User: The target is a STAS domain-containing protein from Poribacteria bacterium.

Target sequence: MRGIPIEEGKVRANSQISIRHEGDIAIFDITGYLTDASESTLTEAYAEDAVQGAGKLLLNFERRSFITSSGFGEIIKLLWRIRDRGQVLRVAHPSNQVRNIFNTIGLSQSIGVFASEAAALEDF

Starting nanobody, numbered sequentially: QLQLVESGGGLVQAGGSMRLSCAASGSIAGNFMGWHRQAPGKQRELVAAIIGDIPFSDDSVKGRFTISRDNTKNTVYLQMNSLKVEDTAVYYCARIDIGRMRVDYWGQGTQVTVSS

Computed backbone of the complex, before any changes:
């Protein structure tokens, strides 16, 4: 069994995803716990026409952001969808938990992971 | 070459349960494994996947289907409960190359037919 350190926790009332657009980049600002059951999900955020039309996506984890196992499933589903459209994903400011998960399962080989939003946008 | 062989499909009444098995010809430990399905006239879609011991399922089957694996038998399972007519499809076992986000080995498929 390969342990993936995903923190299982209650969905916070103020967890949310905000969408910003910077040219051809759609930026998802993630606060709190990323889950499949919060007031917003990556699946719902991706449904916006402007997001689906962007060439590039950035997951920007705000401080103290975490993912649950169901939130990790949301990321896998996103990666599957963007592959079909030729979109490219980067991740900024992941917590140690998120970084460890990405490394353990090999996702860091398929997506760019950066220490900050500024670094993730550079040459994007 | 890794071979994946599905079994356990067939005819089942709506509300029923069924378990699919996928036997691999070699080790699948640590691999990204999945079940896809293709209904008549539709594109093949991911239904459930498992990376290590962490399972995921598509929203359309959430709470009803459970993927699991037994690494000592090199076998992946899909437990399907509360089956609906819209679950009728050919179900394919797959190994997913996570680095490329694409399937690198497909099984031959097993038909699941849910009757009302």
């Amino acid at each position: 069994m390969r342990g993936i350190p995903i923190e299982e926790g209650k969905v916070r009332a103020n967890s949310q995803i905000s969408i910003r657009h910077e040219g051809d980049i759609a930026i998802f600002d993630i606060t709190g716990y990323l889950t499949d059951a919060s007031e917003s999900t990556l699946t719902e955020a991706y449904a916006e026409d402007a997001v689906q039309g962007a060439g590039k996506l950035l997951l920007n984890f705000e401080r103290r952001s975490f993912i649950t196992s169901s939130g990790f499933g949301e990321i896998i589903k996103l990666l599957w969808r963007i592959r079909d459209r030729g979109q490219v994903l980067r991740v900024a400011h992941p917590s140690n938990q998120v970084r460890n998960i990405f490394n353990t399962i090999g996702l860091s080989q398929s997506i760019g992971v950066f220490a900050s939003e500024a670094a993730a946008l550079e040459d994007f | 070459q890794l071979q994946l062989v599905e079994s356990g499909g067939g005819l089942v009444q709506a509300g029923g349960s069924m378990r699919l098995s996928c036997a691999a010809s070699g080790s699948i430990a640590g691999n990204f494994m999945g079940w896809h399905r293709q209904a008549p006239g539709k594109q093949r879609e991911l239904v459930a996947a498992i990376i290590g011991d962490i399972p995921f399922s598509d929203d359309s089957v959430k709470g009803r289907f459970t993927i699991s694996r037994d690494n000592t038998k090199n076998t992946v399972y899909l437990q399907m409960n509360s089956l609906k007519v819209e679950d009728t499809a050919v179900y394919y076992c797959a190994r997913i190359d996570i680095g490329r986000m694409r399937v690198d080995y497909w099984g031959q498929g097993t038909q699941v037919t849910v009757s009302s």

Reply: Every structure and outcome here is a computed prediction, with no binding measurements behind it.

User: What does I54R do to the nanobody?

Reply: Ile54, in CDR2, grazes the target's Ser69 and Phe72. Arginine is predicted to diminish binding greatly. No reliable complex emerges, perhaps because a long, charged side chain suits the surroundings of Phe72 poorly. The starting design remains the incumbent, the best so far.

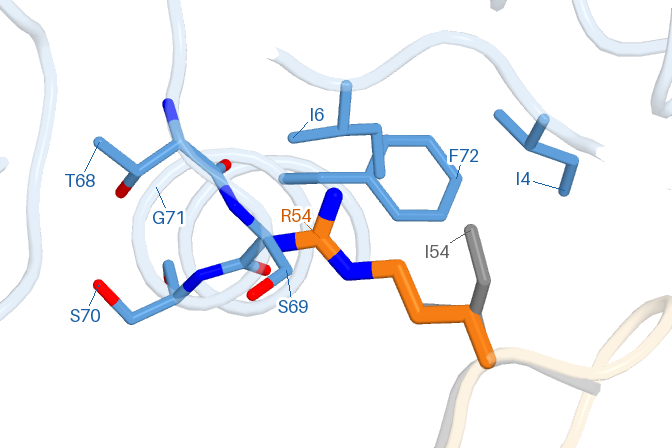
I54R laid onto the earlier pose near target Ser69 and Phe72, with the old side chain gray, the new one orange and target residues blue. Here and below, any dashes link polar atoms that lie close in one sampled model; the text counts only contacts that most of the models share.

User: What about D53W, S57W and I98Y together?

Reply: In CDR2, Asp53 has no steady contact and Ser57 brushes target Lys77, while Ile98 in CDR3 rests against target Gly106 and Leu107. The calculation strongly disfavors this variant and cannot place it with confidence. Three aromatic rings may be too bulky, but no single change can be blamed.

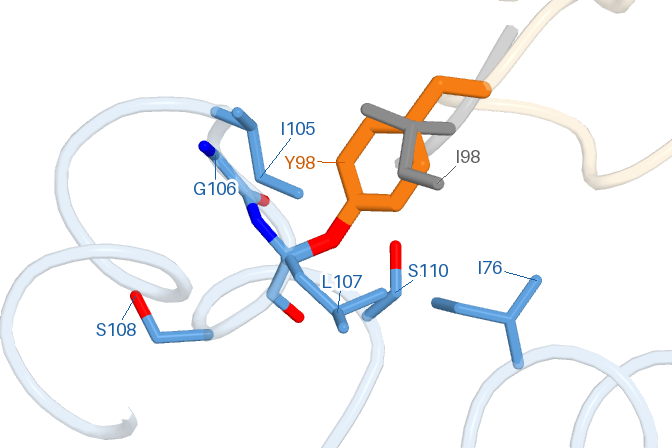
I98Y beside target Ile105, Gly106 and Leu107.

User: And R102Y?

Reply: Arg102, in CDR3, lightly touches target Trp80 and Arg83. Tyrosine is predicted to diminish binding. The variant's placement is uncertain, and those faint original contacts do not explain the loss.

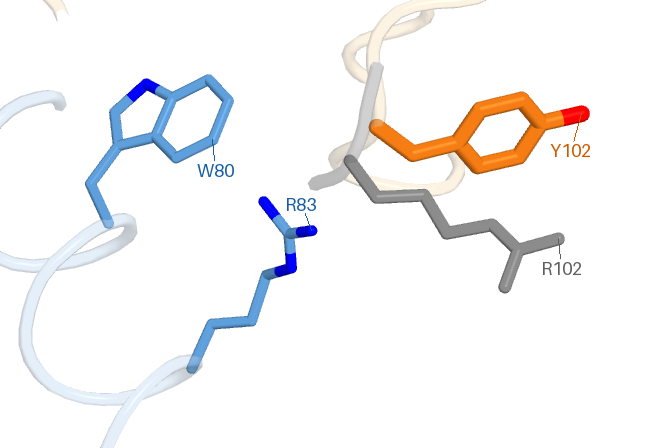
R102Y near target Trp80 and Arg83.

User: How does V103I fare?

Reply: Val103, in CDR3, sits against target Trp80. The change is disfavored by the calculation, leaving no dependable pose. Isoleucine adds just one carbon, so space beside that ring may be tight.

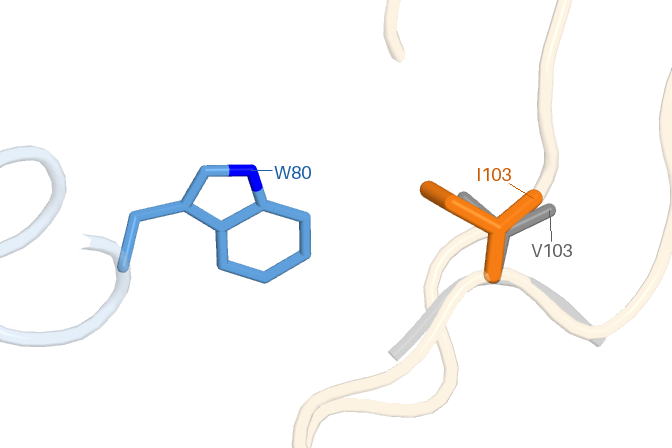
V103I next to target Trp80.

User: What happens with R100L?

Reply: Arg100, in CDR3, only skims target Arg83. Predicted binding is essentially unchanged, and the incumbent stays. Leucine skims the same residue, suggesting that this side chain contributes little.

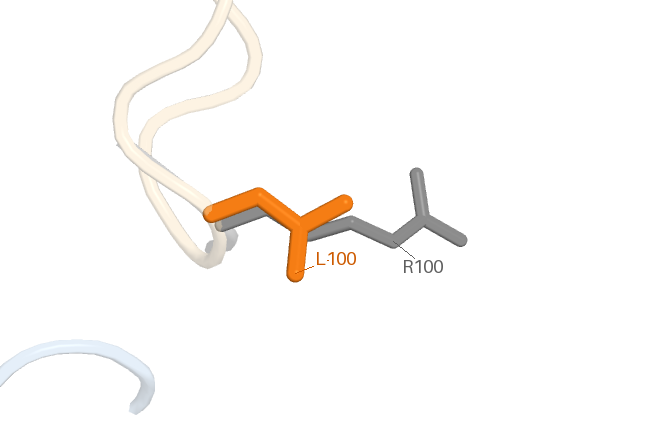
R100L, with no target residue close enough to draw.

User: Suppose I54V, R100N and R102T are combined.

Reply: All three original residues make marginal target contacts: Ile54 with Ser69 and Phe72, Arg100 with Arg83, and Arg102 with Trp80 and Arg83. The combination is predicted to diminish binding and yields no trustworthy complex. Shorter side chains might lose useful reach, though their effects cannot be separated.

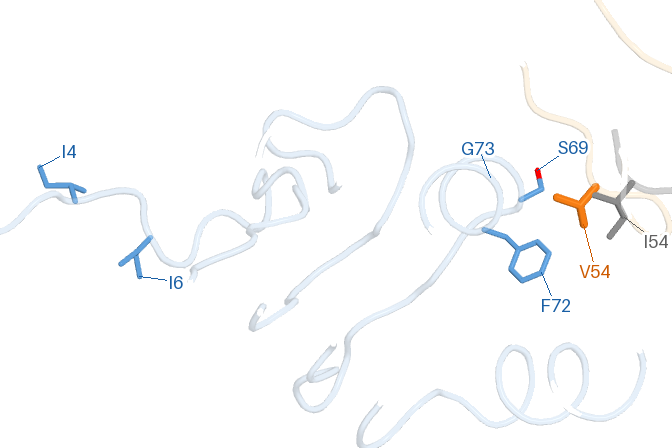
I54V near target Ser69, Phe72 and Gly73.

User: What of I98L, R100W and M101L, all in CDR3?

Reply: Ile98 meets target Gly106 and Leu107, and Arg100 grazes target Arg83. Met101 lies against target Leu79, Trp80 and Arg83, with a backbone hydrogen bond to that arginine. The calculation disfavors the trio and finds no convincing arrangement. Both leucines preserve hydrophobicity, so shape may matter, or the bulky tryptophan may be responsible.

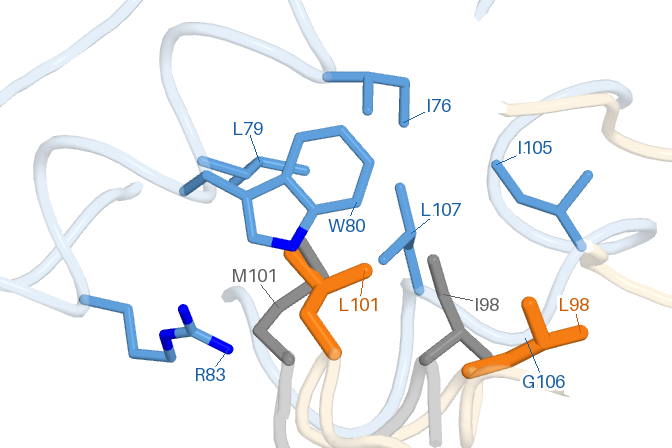
I98L and M101L among target Leu79, Trp80, Arg83 and Leu107.

User: What does G52L do?

Reply: Gly52, in CDR2, has no steady target contact. Leucine is predicted to boost binding, and this variant becomes the incumbent. Leu52 settles against target Thr104 and Ile105, probably covering nonpolar surface that glycine cannot reach. Binder Phe32, Ile54 and Ile98 gain packing with target Ile105, Ser69 and Ile76, respectively, while binder Ile51 leaves Ile105.

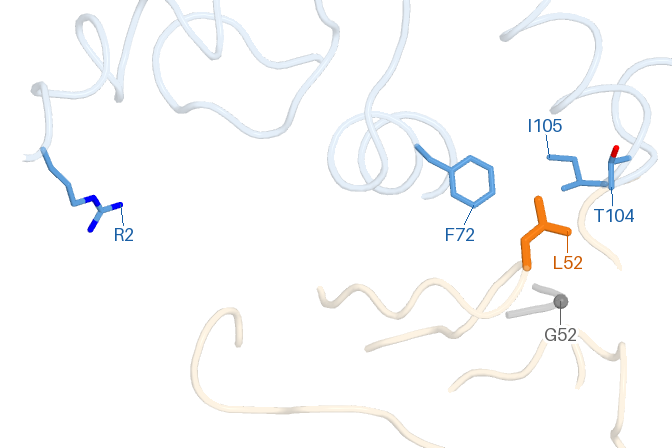
G52L beside target Phe72, Thr104 and Ile105.

User: And adding A29I, N31Q and P55T?

Reply: Ala29 and Asn31 in CDR1 and Pro55 in CDR2 all lack steady contacts. The set is favored by the calculation, so all three carry forward. Of these, only Thr55 reaches the target, brushing Gly73. Elsewhere, binder Asp53 gains a backbone hydrogen bond to target Ser69. Binder Phe32 moves from target Ile105 to Ile76, binder Ile51 from target Phe72 to Ile105, and binder Leu52 leaves target Thr104. Removing proline may let CDR2 resettle, but no variant isolates that change.

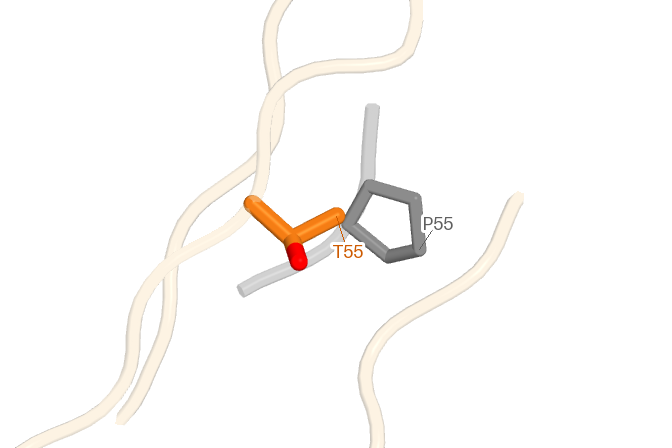
P55T, with no target residue near enough to show.

User: How about F56Y?

Reply: Phe56, in CDR2, lies across target Gly73, Ile76 and Lys77. Tyrosine is predicted to diminish binding relative to the incumbent. It retains only Lys77, plausibly because its hydroxyl fits poorly against the nonpolar patch on this helix.

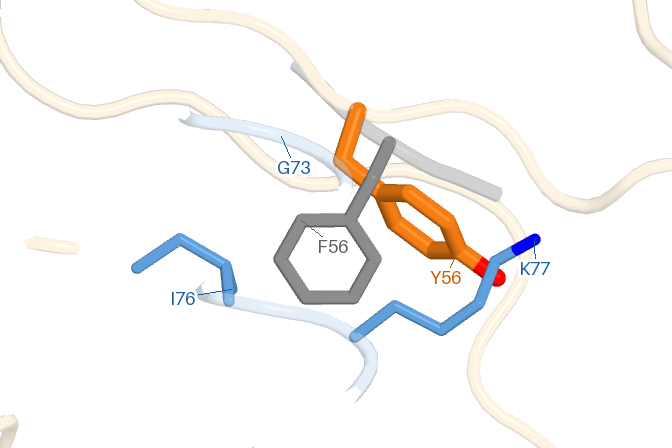
F56Y at target Gly73, Ile76 and Lys77.

User: And I98V?

Reply: Ile98 now contacts target Ile105, Gly106 and Leu107, with a backbone hydrogen bond to target Ser110. The calculation disfavors valine. It keeps only Leu107, and binder Asp53 loses its bond to target Ser69. The shorter side chain seems unable to span this surface.

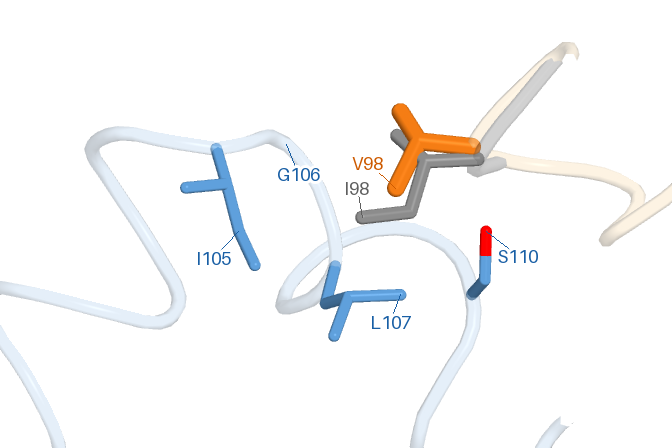
I98V near target Ile105, Gly106, Leu107 and Ser110.

User: What comes of F32L?

Reply: Phe32, in CDR1, leans on target Ile76. The change is predicted to boost binding and joins the incumbent. Leu32 only grazes Ile76, while binder Arg102 gains a salt bridge with target Asp84 and binder Met101 loses its backbone bond to target Arg83. The benefit may be indirect, with the ring's removal letting CDR3 shift.

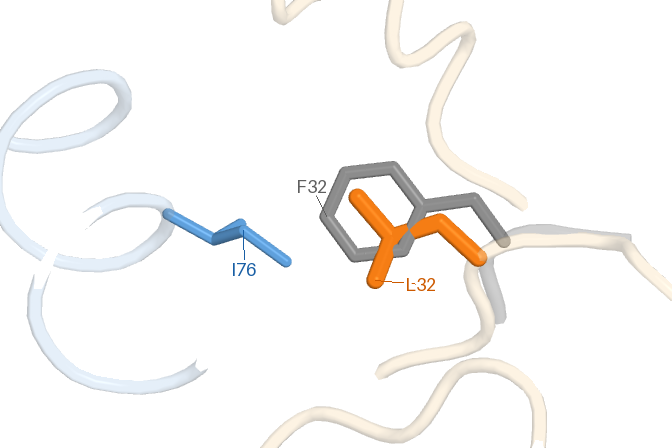
F32L next to target Ile76.

User: What about I54K, G99L and M101L?

Reply: Ile54 now nestles against target Phe72 and Ile105. In CDR3, Gly99 skims target Ser110, and Met101 covers target Leu79, Trp80 and Arg83. This variant is heavily disfavored by the calculation, with no credible pose. Charge at position 54 could be the trouble, echoing I54R, though either leucine may contribute.

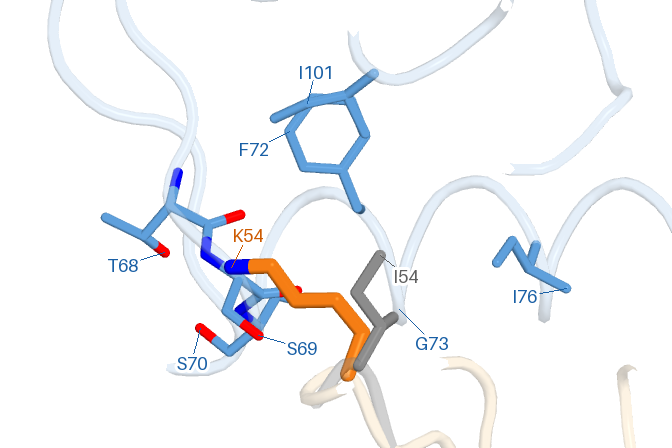
I54K laid onto the earlier pose near target Ser69, Phe72 and Ile76.

User: And M101I alone?

Reply: Met101 rests on that same target trio of Leu79, Trp80 and Arg83. Isoleucine is predicted to diminish binding sharply. Yet it keeps those contacts, adds target Ser110 and restores the backbone bond to Arg83, so its own contacts do not explain the drop. Binder Arg102 does lose its salt bridge with target Asp84, perhaps because branching near the backbone repositions CDR3.

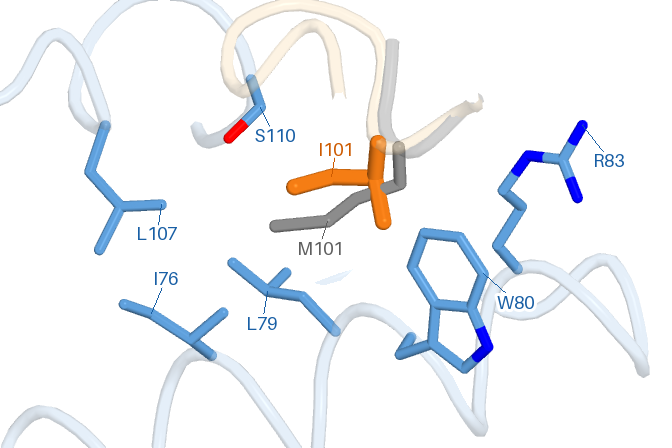
M101I among target Leu79, Trp80, Arg83 and Ser110.

User: How do F56Y, S57R and G99S fare together?

Reply: Phe56 covers target Gly73, Ile76 and Lys77, Ser57 has a backbone hydrogen bond to that lysine, and Gly99 brushes target Ser110. The calculation strongly disfavors the combination. Tyr56 again misses Ile76, Arg57 has no steady contact, and Ser99 still only brushes Ser110. Binder Ile54 leaves target Ile105, and the salt bridge to target Asp84 disappears. Repulsion between Arg57 and Lys77 may compound the cost seen with tyrosine alone.

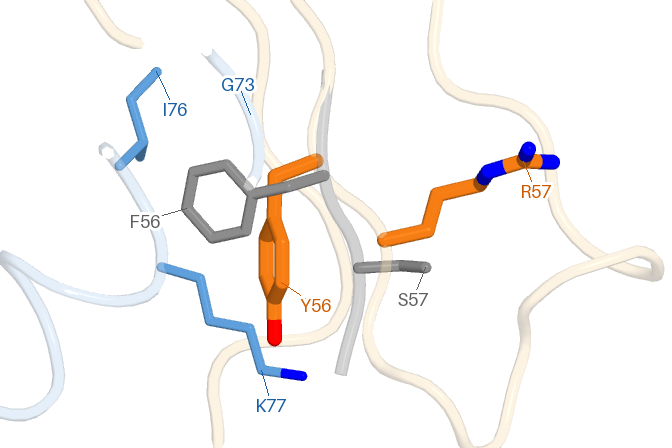
F56Y and S57R beside target Gly73, Ile76 and Lys77.

User: What does L32I do?

Reply: Leu32 makes only light contact with target Ile76. Its isomer is predicted to diminish binding greatly. Ile32 grazes target Ile105 instead, binder Ile54 and Ile98 both lose their packing there, and binder Asp53 loses its bond to target Ser69. Branching nearer the backbone may displace the neighboring loops.

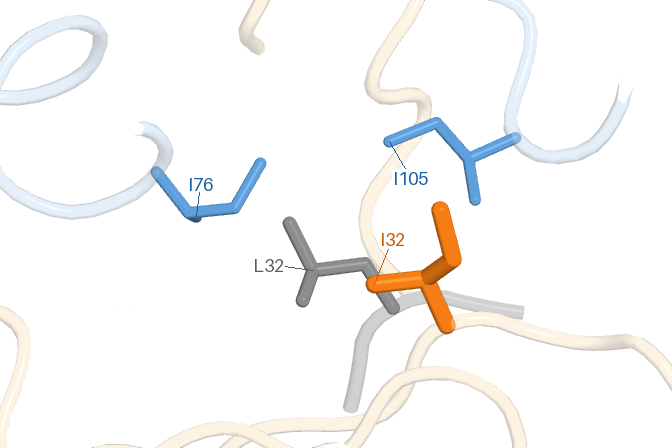
L32I near target Ile76 and Ile105.

User: Which design is best overall?

Reply: The incumbent, carrying A29I, N31Q, F32L, G52L and P55T, which the calculation strongly favors over the start.

Final sequence: QLQLVESGGGLVQAGGSMRLSCAASGSIIGQLMGWHRQAPGKQRELVAAIILDITFSDDSVKGRFTISRDNTKNTVYLQMNSLKVEDTAVYYCARIDIGRMRVDYWGQGTQVTVSS

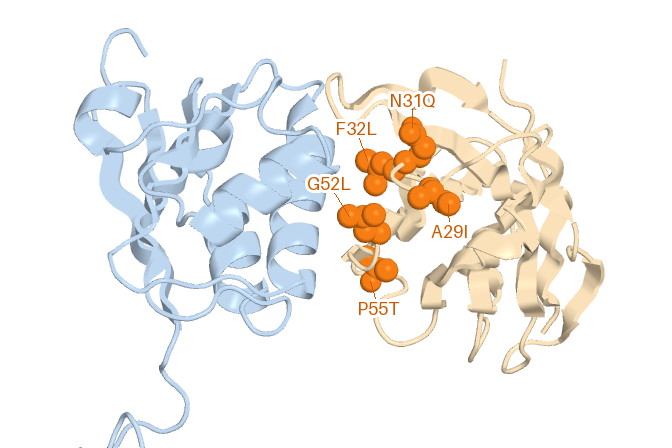
The whole final complex, with the target pale blue, the binder pale orange and side chains that differ from the start as orange spheres.

User: What does this target want from a binder?

Reply: The predictions favor closely fitted hydrophobic side chains. In CDR2, Ile51, Leu52 and Ile54 gather around target Ile105, with Ile54 also reaching target Phe72, and Phe56 covers target Gly73, Ile76 and Lys77. In CDR3, Ile98 spans target Ile105 to Leu107, and unbranched Met101 lies along target Leu79, Trp80 and Arg83. Binder Ile96 and framework Leu46 also meet that tryptophan. At binder position 32, leucine is preferred to phenylalanine or isoleucine.

Polar contacts complete the modelled interface. Binder Asp59 and Arg102 form salt bridges with target Lys77 and Asp84, respectively, and binder Asp53 and Ser57 make backbone hydrogen bonds to target Ser69 and Lys77.

In the binder, the predictions argue against positive charge at 54, tyrosine at 56 or 102, valine at 98, and isoleucine at 32, 101 or 103. Even among similar hydrophobic residues, length and branching appear to matter.